Client: The target is a DUF1486 family protein, and the binder is an antibody Fv; residues are numbered straight along each chain.
Target sequence: MTDYAERVHEYYDAVDADRIDDLLDLFADDVVYDRPGQPPIEGKAELEAFYREGRPLEDGSHTVHDVLVDGSRAAVRGTFSGVQDGEDVEFGFADVHVFEDGRIAERYTYTDRDTV
Starting heavy and light chains: VH: EVKLHQSGAELVNPGASVKISCKAPGYSSNLPLAEWVKQRPGHGLEWIGEIHANFGFTNYNEKFKDKATFTADTSSNTAYMQLSSLTSDDSAVYYCAKMQFKYWGQGTTVTVSS VL: DIELTQSPSSMYASLGERVTITCKASQDIYNKVNWFQQKPGKSPKTLIYHTDKLMDGVPSRFSGSGSGQDYSLIISSLEFEDMGIYYCLQGTIVPFTFGGGTKLELK

Here is the predicted structure of the unmutated complex.
């Protein structure tokens, strides 16, 4: 139980630090990552391309305000701060991480940017 | 560089309330998260809490949940902290911060007369 | 609450000296450490965020490092304008907490 909350913190540390190899090791090979307004990312090869080349946001930092764990699922409420097109951006987010065999098999992101 | 502007110094009587503002002028979008920090002479820094204006959530340090109330006006890009039932222990400099503490306001000194 | 213990609480240093200030957390804080400087009567100025990332306009003589529970701020060659009080801050686990500060004075 506490391992999934720790895994969540490890995810945000790795992505914020741009430690892409460590980040990718947290995911299952057949991961699905679904984000608002985008087709799902499927499999670790697509996920690696996304994190190395495809992210629209730079210099990111995630503040985790809540982590709720139930079984193999962790829900996160947080705030993202970063840079987009040379300007500071900040938005609220929710992530759901679904774990299989201790690795992230599914990830869903929701943001507040649609409603500003 | 982002410059956060806070409202001016307050001298108030015990039992009164004050409302401190924090604004990030010149941004094209709202900076929805504001952090609030208390600094007393000789007592260091204490996190009071935060507000996320777009989601409408607040997190209060338990020590301050009966002392501080956060609000925001997204149309003016302004965050507010109200301090209630003031005592001499509330005399301090209060800071806002944004972008996860990358940027700090200039501070608002609150002095509670005894 | 996570305790951040800064060392030393104060120090004297000479111009050109290498200065190291440490921040020890009571538990893992997953590298979300900021360092900021405060001069007398002034507001805080963030120097380092996310353990080792330098804010724009901060001189390259400042650097940060660490992981787990142990973090450091380093000034490679002290300059006169570096005098002031330095604080660490963990932004990982609510309530967010600050170190007690390190006062840096010219010897």
């Amino acid at each position: 139980m506490t391992d999934y909350a720790e895994r969540v913190h490890e995810y945000y540390d790795a992505v914020d630090a741009d430690r892409i190899d460590d980040l990718l090791d947290l995911f299952a090979d057949d991961v699905v990552y679904d984000r608002p307004g985008q087709p799902p990312i499927e499999g670790k090869a697509e996920l690696e391309a996304f994190y190395r080349e495809g992210r629209p946001l730079e210099d990111g930092s995630h503040t985790v305000h809540d982590v709720l764990v139930d079984g193999s699922r962790a829900a996160v409420r947080g705030t993202f701060s970063g840079v987009q097109d040379g300007e500071d951006v900040e938005f609220g987010f929710a992530d759901v991480h679904v774990f299989e065999d201790g690795r992230i098999a599914e990830r869903y992101t929701y943001t507040d940017r649609d409603t500003v | 560089e982002v410059k956060l502007h806070q409202s001016g110094a307050e001298l108030v009587n015990p039992g009164a309330s004050v409302k401190i503002s924090c604004k990030a002028p010149g941004y094209s979008s709202n900076l929805p998260l504001a952090e609030w920090v208390k600094q007393r002479p000789g007592h260091g820094l204490e996190w009071i809490g935060e507000i996320h204006a777009n989601f409408g959530f607040t997190n209060y340090n338990e020590k301050f949940k009966d002392k501080a109330t956060f609000t925001a006006d997204t149309s003016s890009n302004t965050a507010y902290m109200q301090l209630s039932s003031l005592t001499s222990d509330d005399s301090a400099v209060y800071y806002c911060a944004k972008m996860q503490f990358k940027y700090w306001g200039q501070g608002t000194t609150v002095t509670v007369s005894s | 609450d996570i305790e951040l213990t800064q060392s030393p609480s104060s120090m004297y240093a000479s111009l050109g000296e290498r200065v190291t200030i440490t921040c020890k957390a009571s538990q893992d804080i997953y590298n979300k450490v900021n360092w900021f400087q405060q001069k007398p009567g002034k507001s805080p100025k963030t120097l380092i965020y996310h353990t080792d990332k330098l804010m724009d306009g901060v001189p390259s003589r400042f650097s940060g490092s660490g992981s787990g529970q142990d973090y450091s701020l380093i000034i490679s060659s002290l300059e006169f304008e570096d005098m002031g009080i330095y604080y660490c801050l963990q932004g990982t686990i609510v309530p967010f907490t600050f170190g007690g500060g390190t006062k840096l004075e010219l010897k």
All structures here are modelled, and every shift in binding is a prediction, not a measurement. The first step puts glycine in place of heavy Phe55 and histidine in place of heavy Met99. Is the pair an upgrade?

Consultant: No, more of a sidegrade, by the prediction. Phe55, in the second heavy CDR loop, rests on the target's Gly92 and Asp112; glycine has no side chain to do so and keeps no steady contact. Met99, in the third loop, touches Ser81, Asp88 and Glu90, and its backbone hydrogen-bonds to Glu90. His99 keeps Ser81 and Asp88, adds Gly82 and loses Glu90. Heavy Asn30 gains hydrogen bonds to Asp88 and Glu90, which may offset the losses. The reference stays as it was.

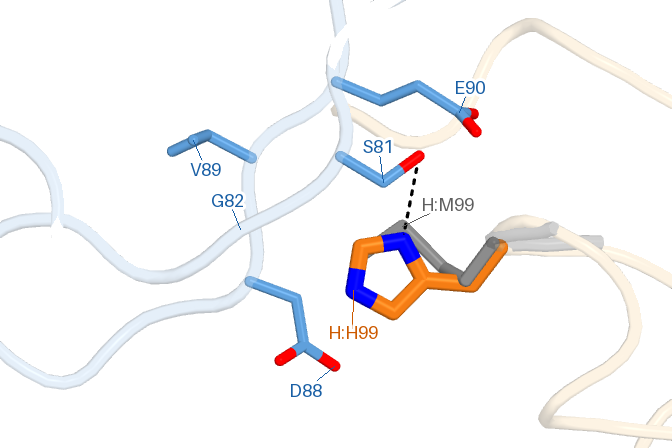
Histidine in place of heavy Met99, with the old side chain in gray, the new one in orange and the target's Ser81, Gly82, Asp88, Val89 and Glu90 in blue. The close-ups each come from a single predicted structure, whose polar contacts are dashed; the text follows the consensus of the predictions, so the two can differ.

Client: The next step has valine in place of heavy Phe55 and histidine in place of light Asn31. Is the target predicted to be bound less tightly after these substitutions?

Consultant: No, more tightly, according to the model. Val55 only grazes Asp112, where Phe55 lay against both Gly92 and Asp112. Light residue 31, in the first light CDR loop, hydrogen-bonds to and touches helix residue Asp13 both as asparagine and as histidine. Heavy Gln100 also loses a hydrogen bond to the backbone of Thr79. The contacts don't explain the gain, and it can't be divided between the two substitutions. Both enter the reference.

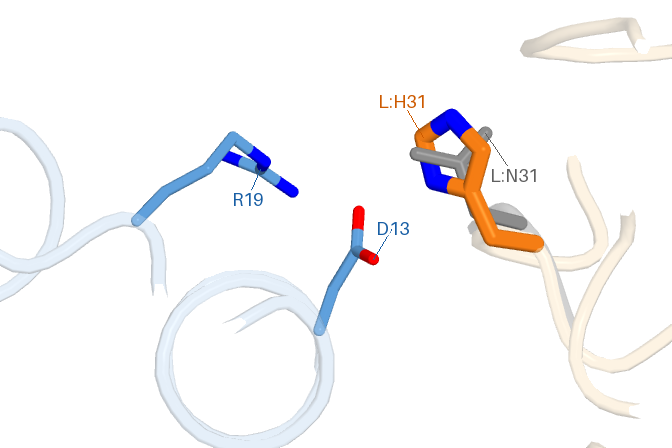
Histidine in place of light Asn31, near the target's Asp13 and Arg19.

Client: How is predicted binding affected by tryptophan in place of light His31?

Consultant: Negatively, and by a large margin. His31 hydrogen-bonds to Asp13 and rests against it. With tryptophan, the model finds no dependable placement for the binder, so there are no new contacts to compare. Tryptophan is much bulkier than either histidine or asparagine, and may simply be too large for this spot. The reference keeps His31.

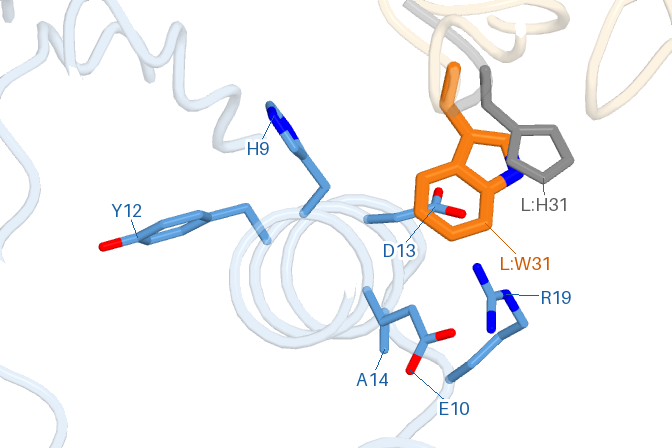
Tryptophan in place of light His31, laid onto the earlier design's pose, with the target's His9, Glu10, Tyr12, Asp13, Ala14 and Arg19.

Client: Now arginine in place of heavy Asn54 and threonine in place of light Gly91. How should this variant be ranked against the reference?

Consultant: Above the reference, in the predictions. Asn54, in the second heavy loop, hardly reaches Asp112; Arg54 forms a salt bridge with it, as suits a positive side chain beside an acidic one. In the third light loop, Gly91 has only a faint contact with Thr63, while Thr91 hydrogen-bonds to it through its backbone. Its neighbours Thr92 and Val94 gain backbone pairings with strand residue Val64, and Ile93 now touches Val64 too. Heavy Glu50 loses its packing against His65. Either substitution, or both, could be behind the gain. The reference takes both.

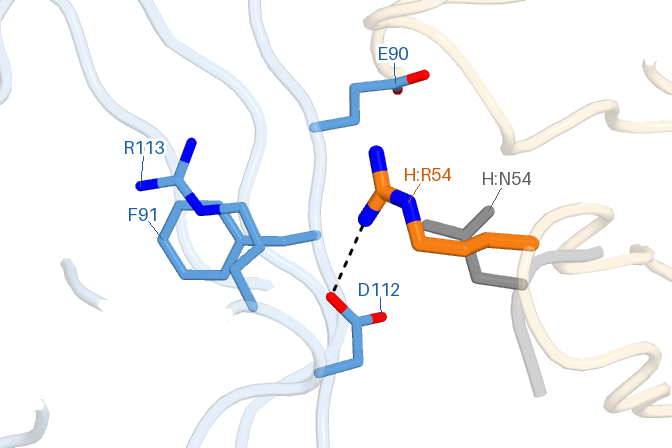
Arginine in place of heavy Asn54, with the target's Glu90, Phe91, Asp112 and Arg113.

Client: With threonine in place of light Val94, does the binder attach to the target better than before?

Consultant: No, it is predicted to attach less well. Val94 pairs with Val64, backbone to backbone, and its side chain rests on His65. Thr94 has only slight contact with either. Threonine is close to valine in size but more polar, which may suit this spot less. Val94 stays in the reference.

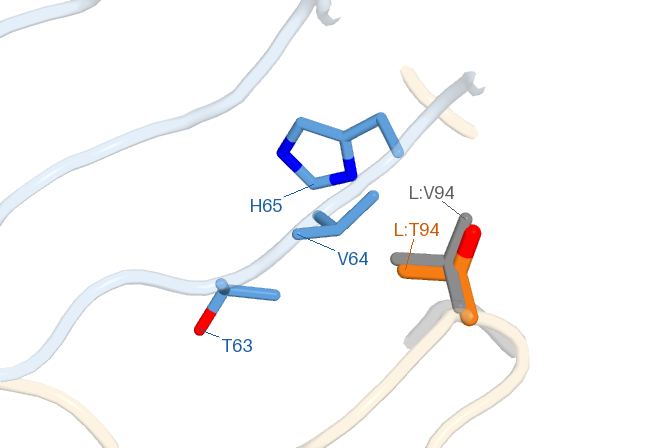
Threonine in place of light Val94, with the target's Thr63, Val64 and His65.

Client: How does leucine in place of light Lys32 fare against the target compared with the reference?

Consultant: It fares far worse, by the prediction. Lys32, in the first light loop, makes a salt bridge with helix residue Asp16 and also touches Ser61. The leucine variant gets no trustworthy pose, so its own contacts are unknown. The likely reason is charge: leucine cannot pair with Asp16 as lysine does. The reference is unchanged.

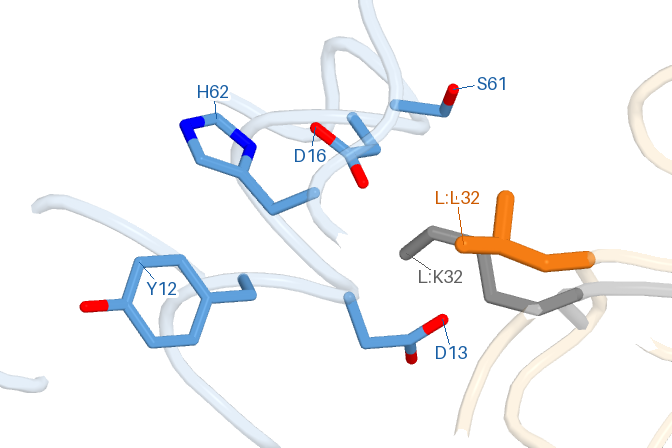
Leucine in place of light Lys32, with the target's Tyr12, Asp13, Asp16, Ser61 and His62.

Client: Next, valine in place of heavy Leu31 and glycine in place of heavy Glu50. Is that an upgrade?

Consultant: No, a downgrade, as modelled. Leu31, in the first heavy loop, lies along Asp88, Val89 and Glu90; Val31 holds none of them steadily. Glu50 hydrogen-bonds to His65, and Gly50 cannot. Nearby, heavy Asn30 loses Val89 and its backbone pairing with Glu90, and Pro32 lets go of Glu90. New contacts from His52, Arg54 and Gln100 evidently don't make up for this. Both replacements are smaller, which probably costs contact, but their shares can't be separated. The reference holds.

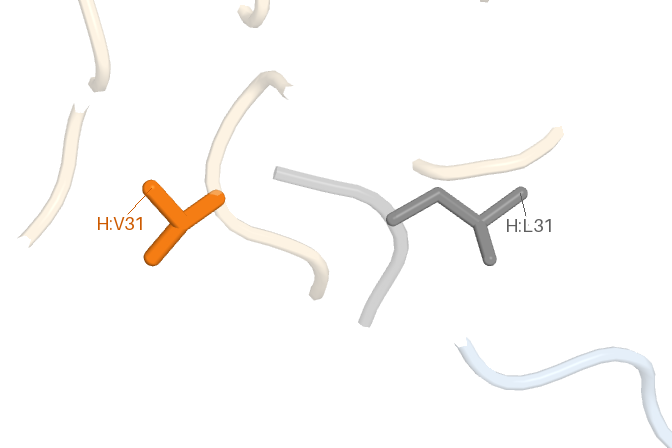
Valine in place of heavy Leu31, the old binder laid onto the new pose, with no target residue close enough to be drawn.

Client: Is the target predicted to be bound less tightly with valine in place of light Thr92?

Consultant: No, about equally tightly. Residue 92 pairs with Val64 backbone to backbone, and that pairing survives the substitution. This probably explains why the side chain matters little. Light His31 and His50 lose their packing on Asp13 and Asp16, without a clear predicted cost. Thr92 remains in the reference.

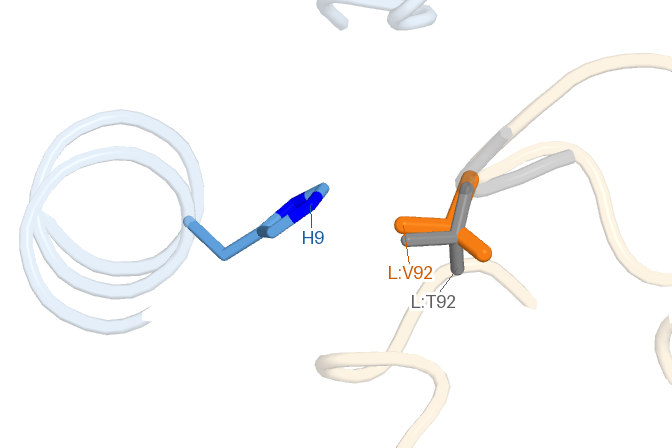
Valine in place of light Thr92, with the target's His9.

Client: How is predicted binding affected by lysine in place of heavy Leu33 together with asparagine in place of light His50?

Consultant: Negatively, and heavily. Leu33, in the first heavy loop, sits against Thr79 and Glu90; His50, in the second light loop, touches Asp16. The model can't place the variant reliably, so neither new residue has contacts to read. Lysine brings a charge where a greasy side chain was, which may hurt, but the substitutions came together and the blame stays shared. The reference keeps both originals.

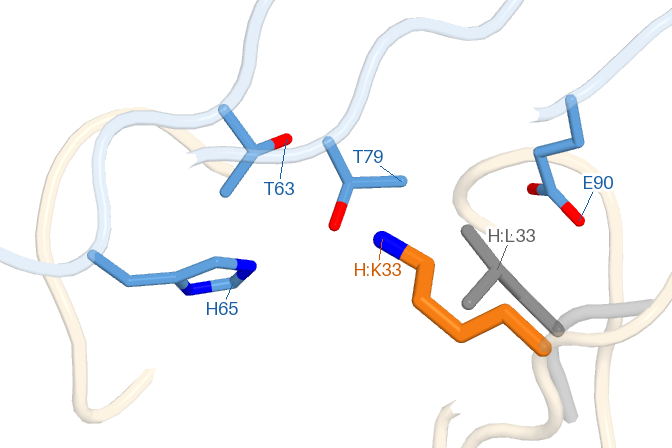
Lysine in place of heavy Leu33, with the target's Thr63, His65, Thr79 and Glu90.

Client: Then arginine in place of heavy Leu31 and arginine in place of light Lys53. Where does this variant rank?

Consultant: Below the reference, by the prediction. Arg31 gains a salt bridge with Asp88 but gives up Val89 and Glu90. Arg53, in the second light loop, keeps the salt bridge that Lys53 has with Asp59 and adds hydrogen bonds to the backbone of Asp16, Asp59 and Gly60. Elsewhere, heavy Asn30 loses Val89 and Met99 loses Ser81, while light Lys32 trades packing on Asp16 for a hydrogen bond to Ser61. Losing Leu31's greasy contact may outweigh the added charge pairing, though the pair leaves this open. The reference stands.

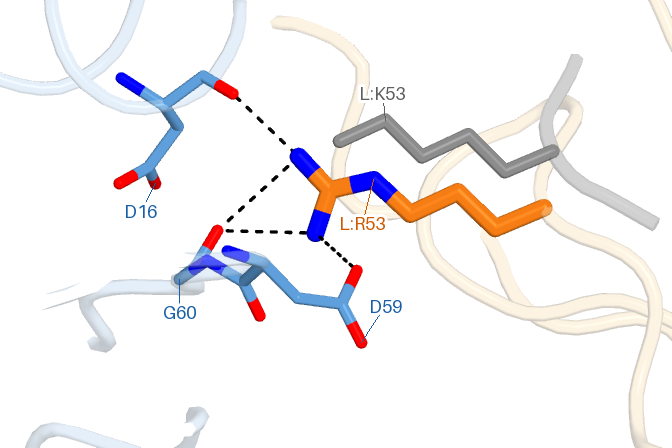
Arginine in place of light Lys53, with the target's Asp16, Asp59 and Gly60.

Client: With threonine in place of heavy Val55 and leucine in place of light Tyr30, does the binder attach better than before?

Consultant: No, it is predicted to attach far less well. Val55 has only a light touch on Asp112, whereas Tyr30, in the first light loop, rests on helix residues His9 and Asp13. No reliable pose emerges, so the new contacts can't be judged. Leucine lacks tyrosine's aromatic ring, which may matter, but the two substitutions aren't separated. Neither is kept.

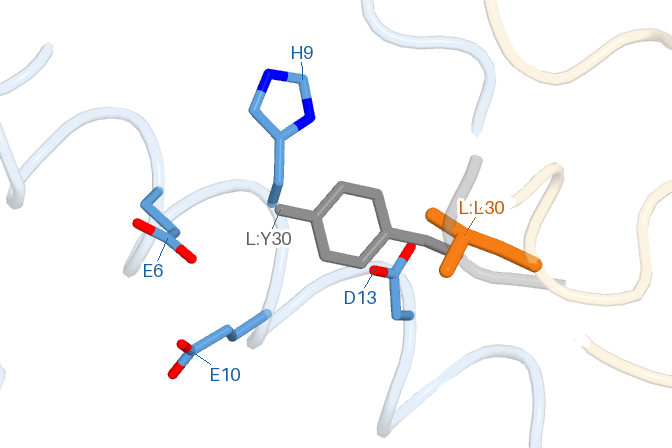
Leucine in place of light Tyr30, with the target's Glu6, His9, Glu10 and Asp13.

Client: How does the variant with phenylalanine in place of heavy Leu31 and tyrosine in place of light Ile93 fare?

Consultant: It fares worse, in the predictions. Phe31 touches only Asp88, where Leu31 also reaches Val89 and Glu90. Tyr93 leaves Val64 for His9. Heavy Asn30 loses Val89, His52 loses its packing on Asp112, and light Lys32 again swaps Asp16 packing for a hydrogen bond to Ser61. Both new side chains are larger and may fit less neatly, but neither can be blamed alone. The reference is unchanged.

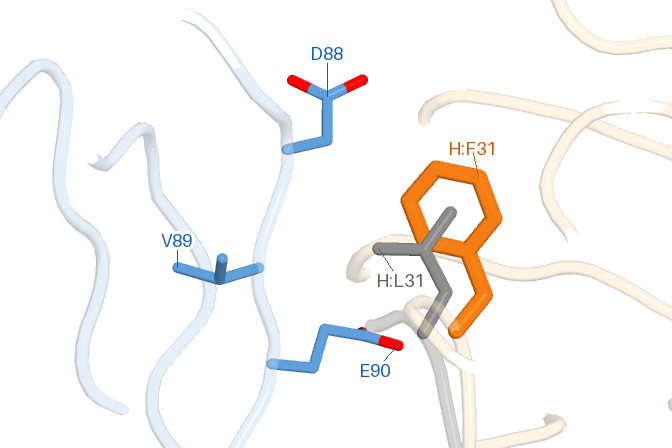
Phenylalanine in place of heavy Leu31, with the target's Asp88, Val89 and Glu90.

Client: Is asparagine in place of heavy His52 an upgrade?

Consultant: Yes, a predicted upgrade, and this substitution stands alone. His52, in the second heavy loop, hydrogen-bonds to Asp112 and to the backbone of Gly92, and packs on Asp112. Asn52 keeps only the hydrogen bond to Asp112. Meanwhile Arg54 gains packing on Asp112, and light Lys32 moves its packing from Asp16 to His62. The contact count doesn't explain the gain; perhaps the smaller asparagine leaves Arg54 more room. Asn52 joins the reference.

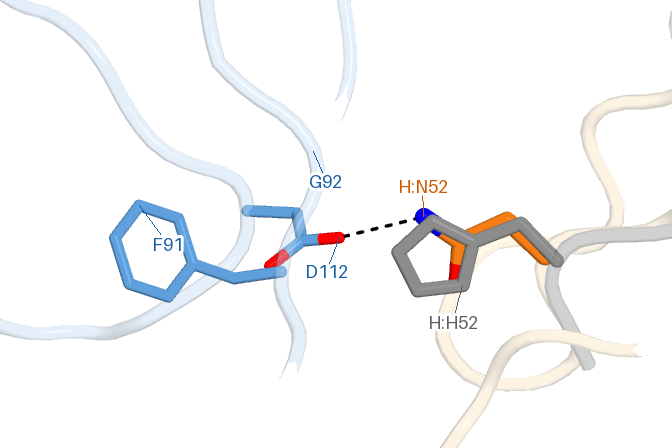
Asparagine in place of heavy His52, with the target's Phe91, Gly92 and Asp112.

Client: Is the target predicted to be bound less tightly with alanine in place of light Thr91 and threonine in place of light Val94?

Consultant: Yes, less tightly. Thr91 skims His62 and Thr63, and Ala91 gains a backbone hydrogen bond to Thr63. Thr94 keeps both the backbone pairing with Val64 and the packing on His65. These contacts don't explain the drop. Threonine at 94 is also predicted worse on its own, so it may contribute here; alanine's part is unknown. The reference keeps Thr91 and Val94.

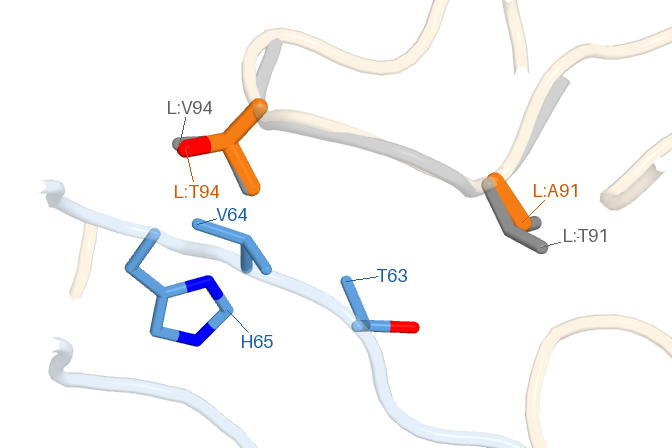
Alanine in place of light Thr91 and threonine in place of light Val94, with the target's Thr63, Val64 and His65.

Client: How is predicted binding affected by tyrosine in place of heavy Glu50 and asparagine in place of light Tyr30?

Consultant: Negatively. Tyr50 gives up the hydrogen bond to His65 and packs on Thr79 instead. Light Asn30 stays on Asp13, hydrogen-bonding to its backbone, but loses His9. Heavy Asn59, heavy Tyr103 and light His31 pick up new contacts. Against that, heavy Lys98 and Lys102 lose their salt bridges with Glu90 and Asp59, which may be the larger cost. The substitutions can't be told apart, and the reference keeps Glu50 and Tyr30.

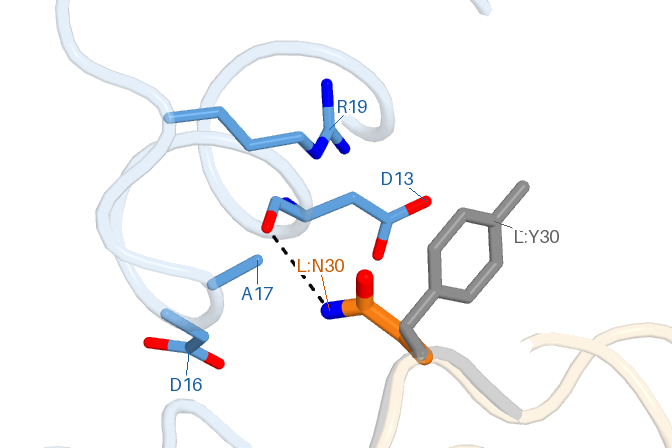
Asparagine in place of light Tyr30, the old binder laid onto the new pose, with the target's Asp13, Asp16, Ala17 and Arg19.

Client: Valine in place of light Thr92 comes up again, now alongside heavy Asn52. How does it rank this time?

Consultant: Level with the reference, as predicted before. The backbone pairing with Val64 again survives, which fits the idea that the side chain counts for little. Heavy Met99 gains Gly82, and light Lys32 shifts its packing from His62 back to Asp16. Thr92 stays.

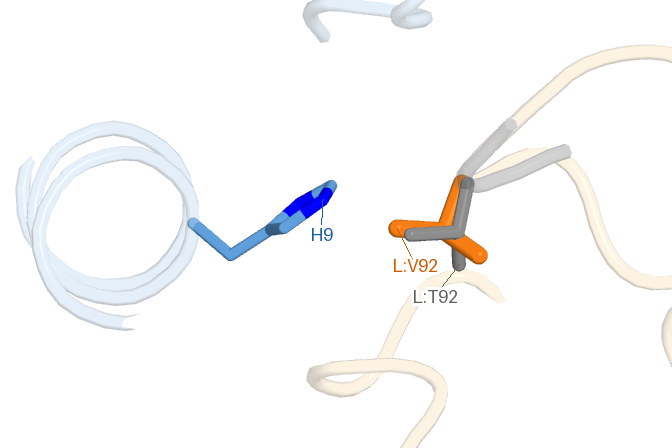
Valine in place of light Thr92, with the target's His9.

Client: Which design comes out best overall, and what does it carry?

Consultant: The reference as it now stands, predicted to bind far better than the start. It has heavy Asn52, Arg54 and Val55, and light His31 and Thr91.
Best design, heavy and light chains: VH: EVKLHQSGAELVNPGASVKISCKAPGYSSNLPLAEWVKQRPGHGLEWIGEINARVGFTNYNEKFKDKATFTADTSSNTAYMQLSSLTSDDSAVYYCAKMQFKYWGQGTTVTVSS VL: DIELTQSPSSMYASLGERVTITCKASQDIYHKVNWFQQKPGKSPKTLIYHTDKLMDGVPSRFSGSGSGQDYSLIISSLEFEDMGIYYCLQTTIVPFTFGGGTKLELK

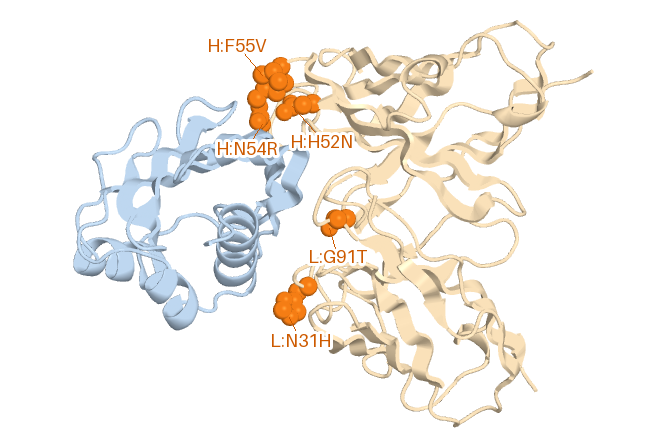
The whole final complex, with the target in pale blue, the binder in pale orange and the side chains that differ from the start as orange spheres.

Client: What does this target want from a binder?

Consultant: The predictions favor positive side chains facing its acidic patches. Light Lys32 meets Asp16, and losing it is costly. Light Lys53 and heavy Lys102 meet Asp59, heavy Lys98 meets Glu90, and heavy Arg54 meets Asp112, though Arg54 arrived with light Thr91 and shares its credit. Asparagine at heavy 52 is favored on its own evidence.

Charge doesn't suit every position. Heavy 31 and 33 favor leucine against the strand around Asp88 to Glu90 and Thr79: valine, arginine and phenylalanine at 31, and lysine at 33, all sit in weaker variants, though always with a second substitution. Heavy Glu50, which bonds to His65, is also best left alone, with the same doubt.

On the light chain, position 31 favors a modest polar side chain near Asp13, histidine or asparagine, and not tryptophan. Tyrosine at 30 looks worth keeping, though its replacements were never tested alone. Valine is favored over threonine at 94, while 92 accepts either because its backbone does the work. Heavy 55 remains unclear: valine came in with a gain, glycine with no change and threonine with a large loss, each time alongside another substitution.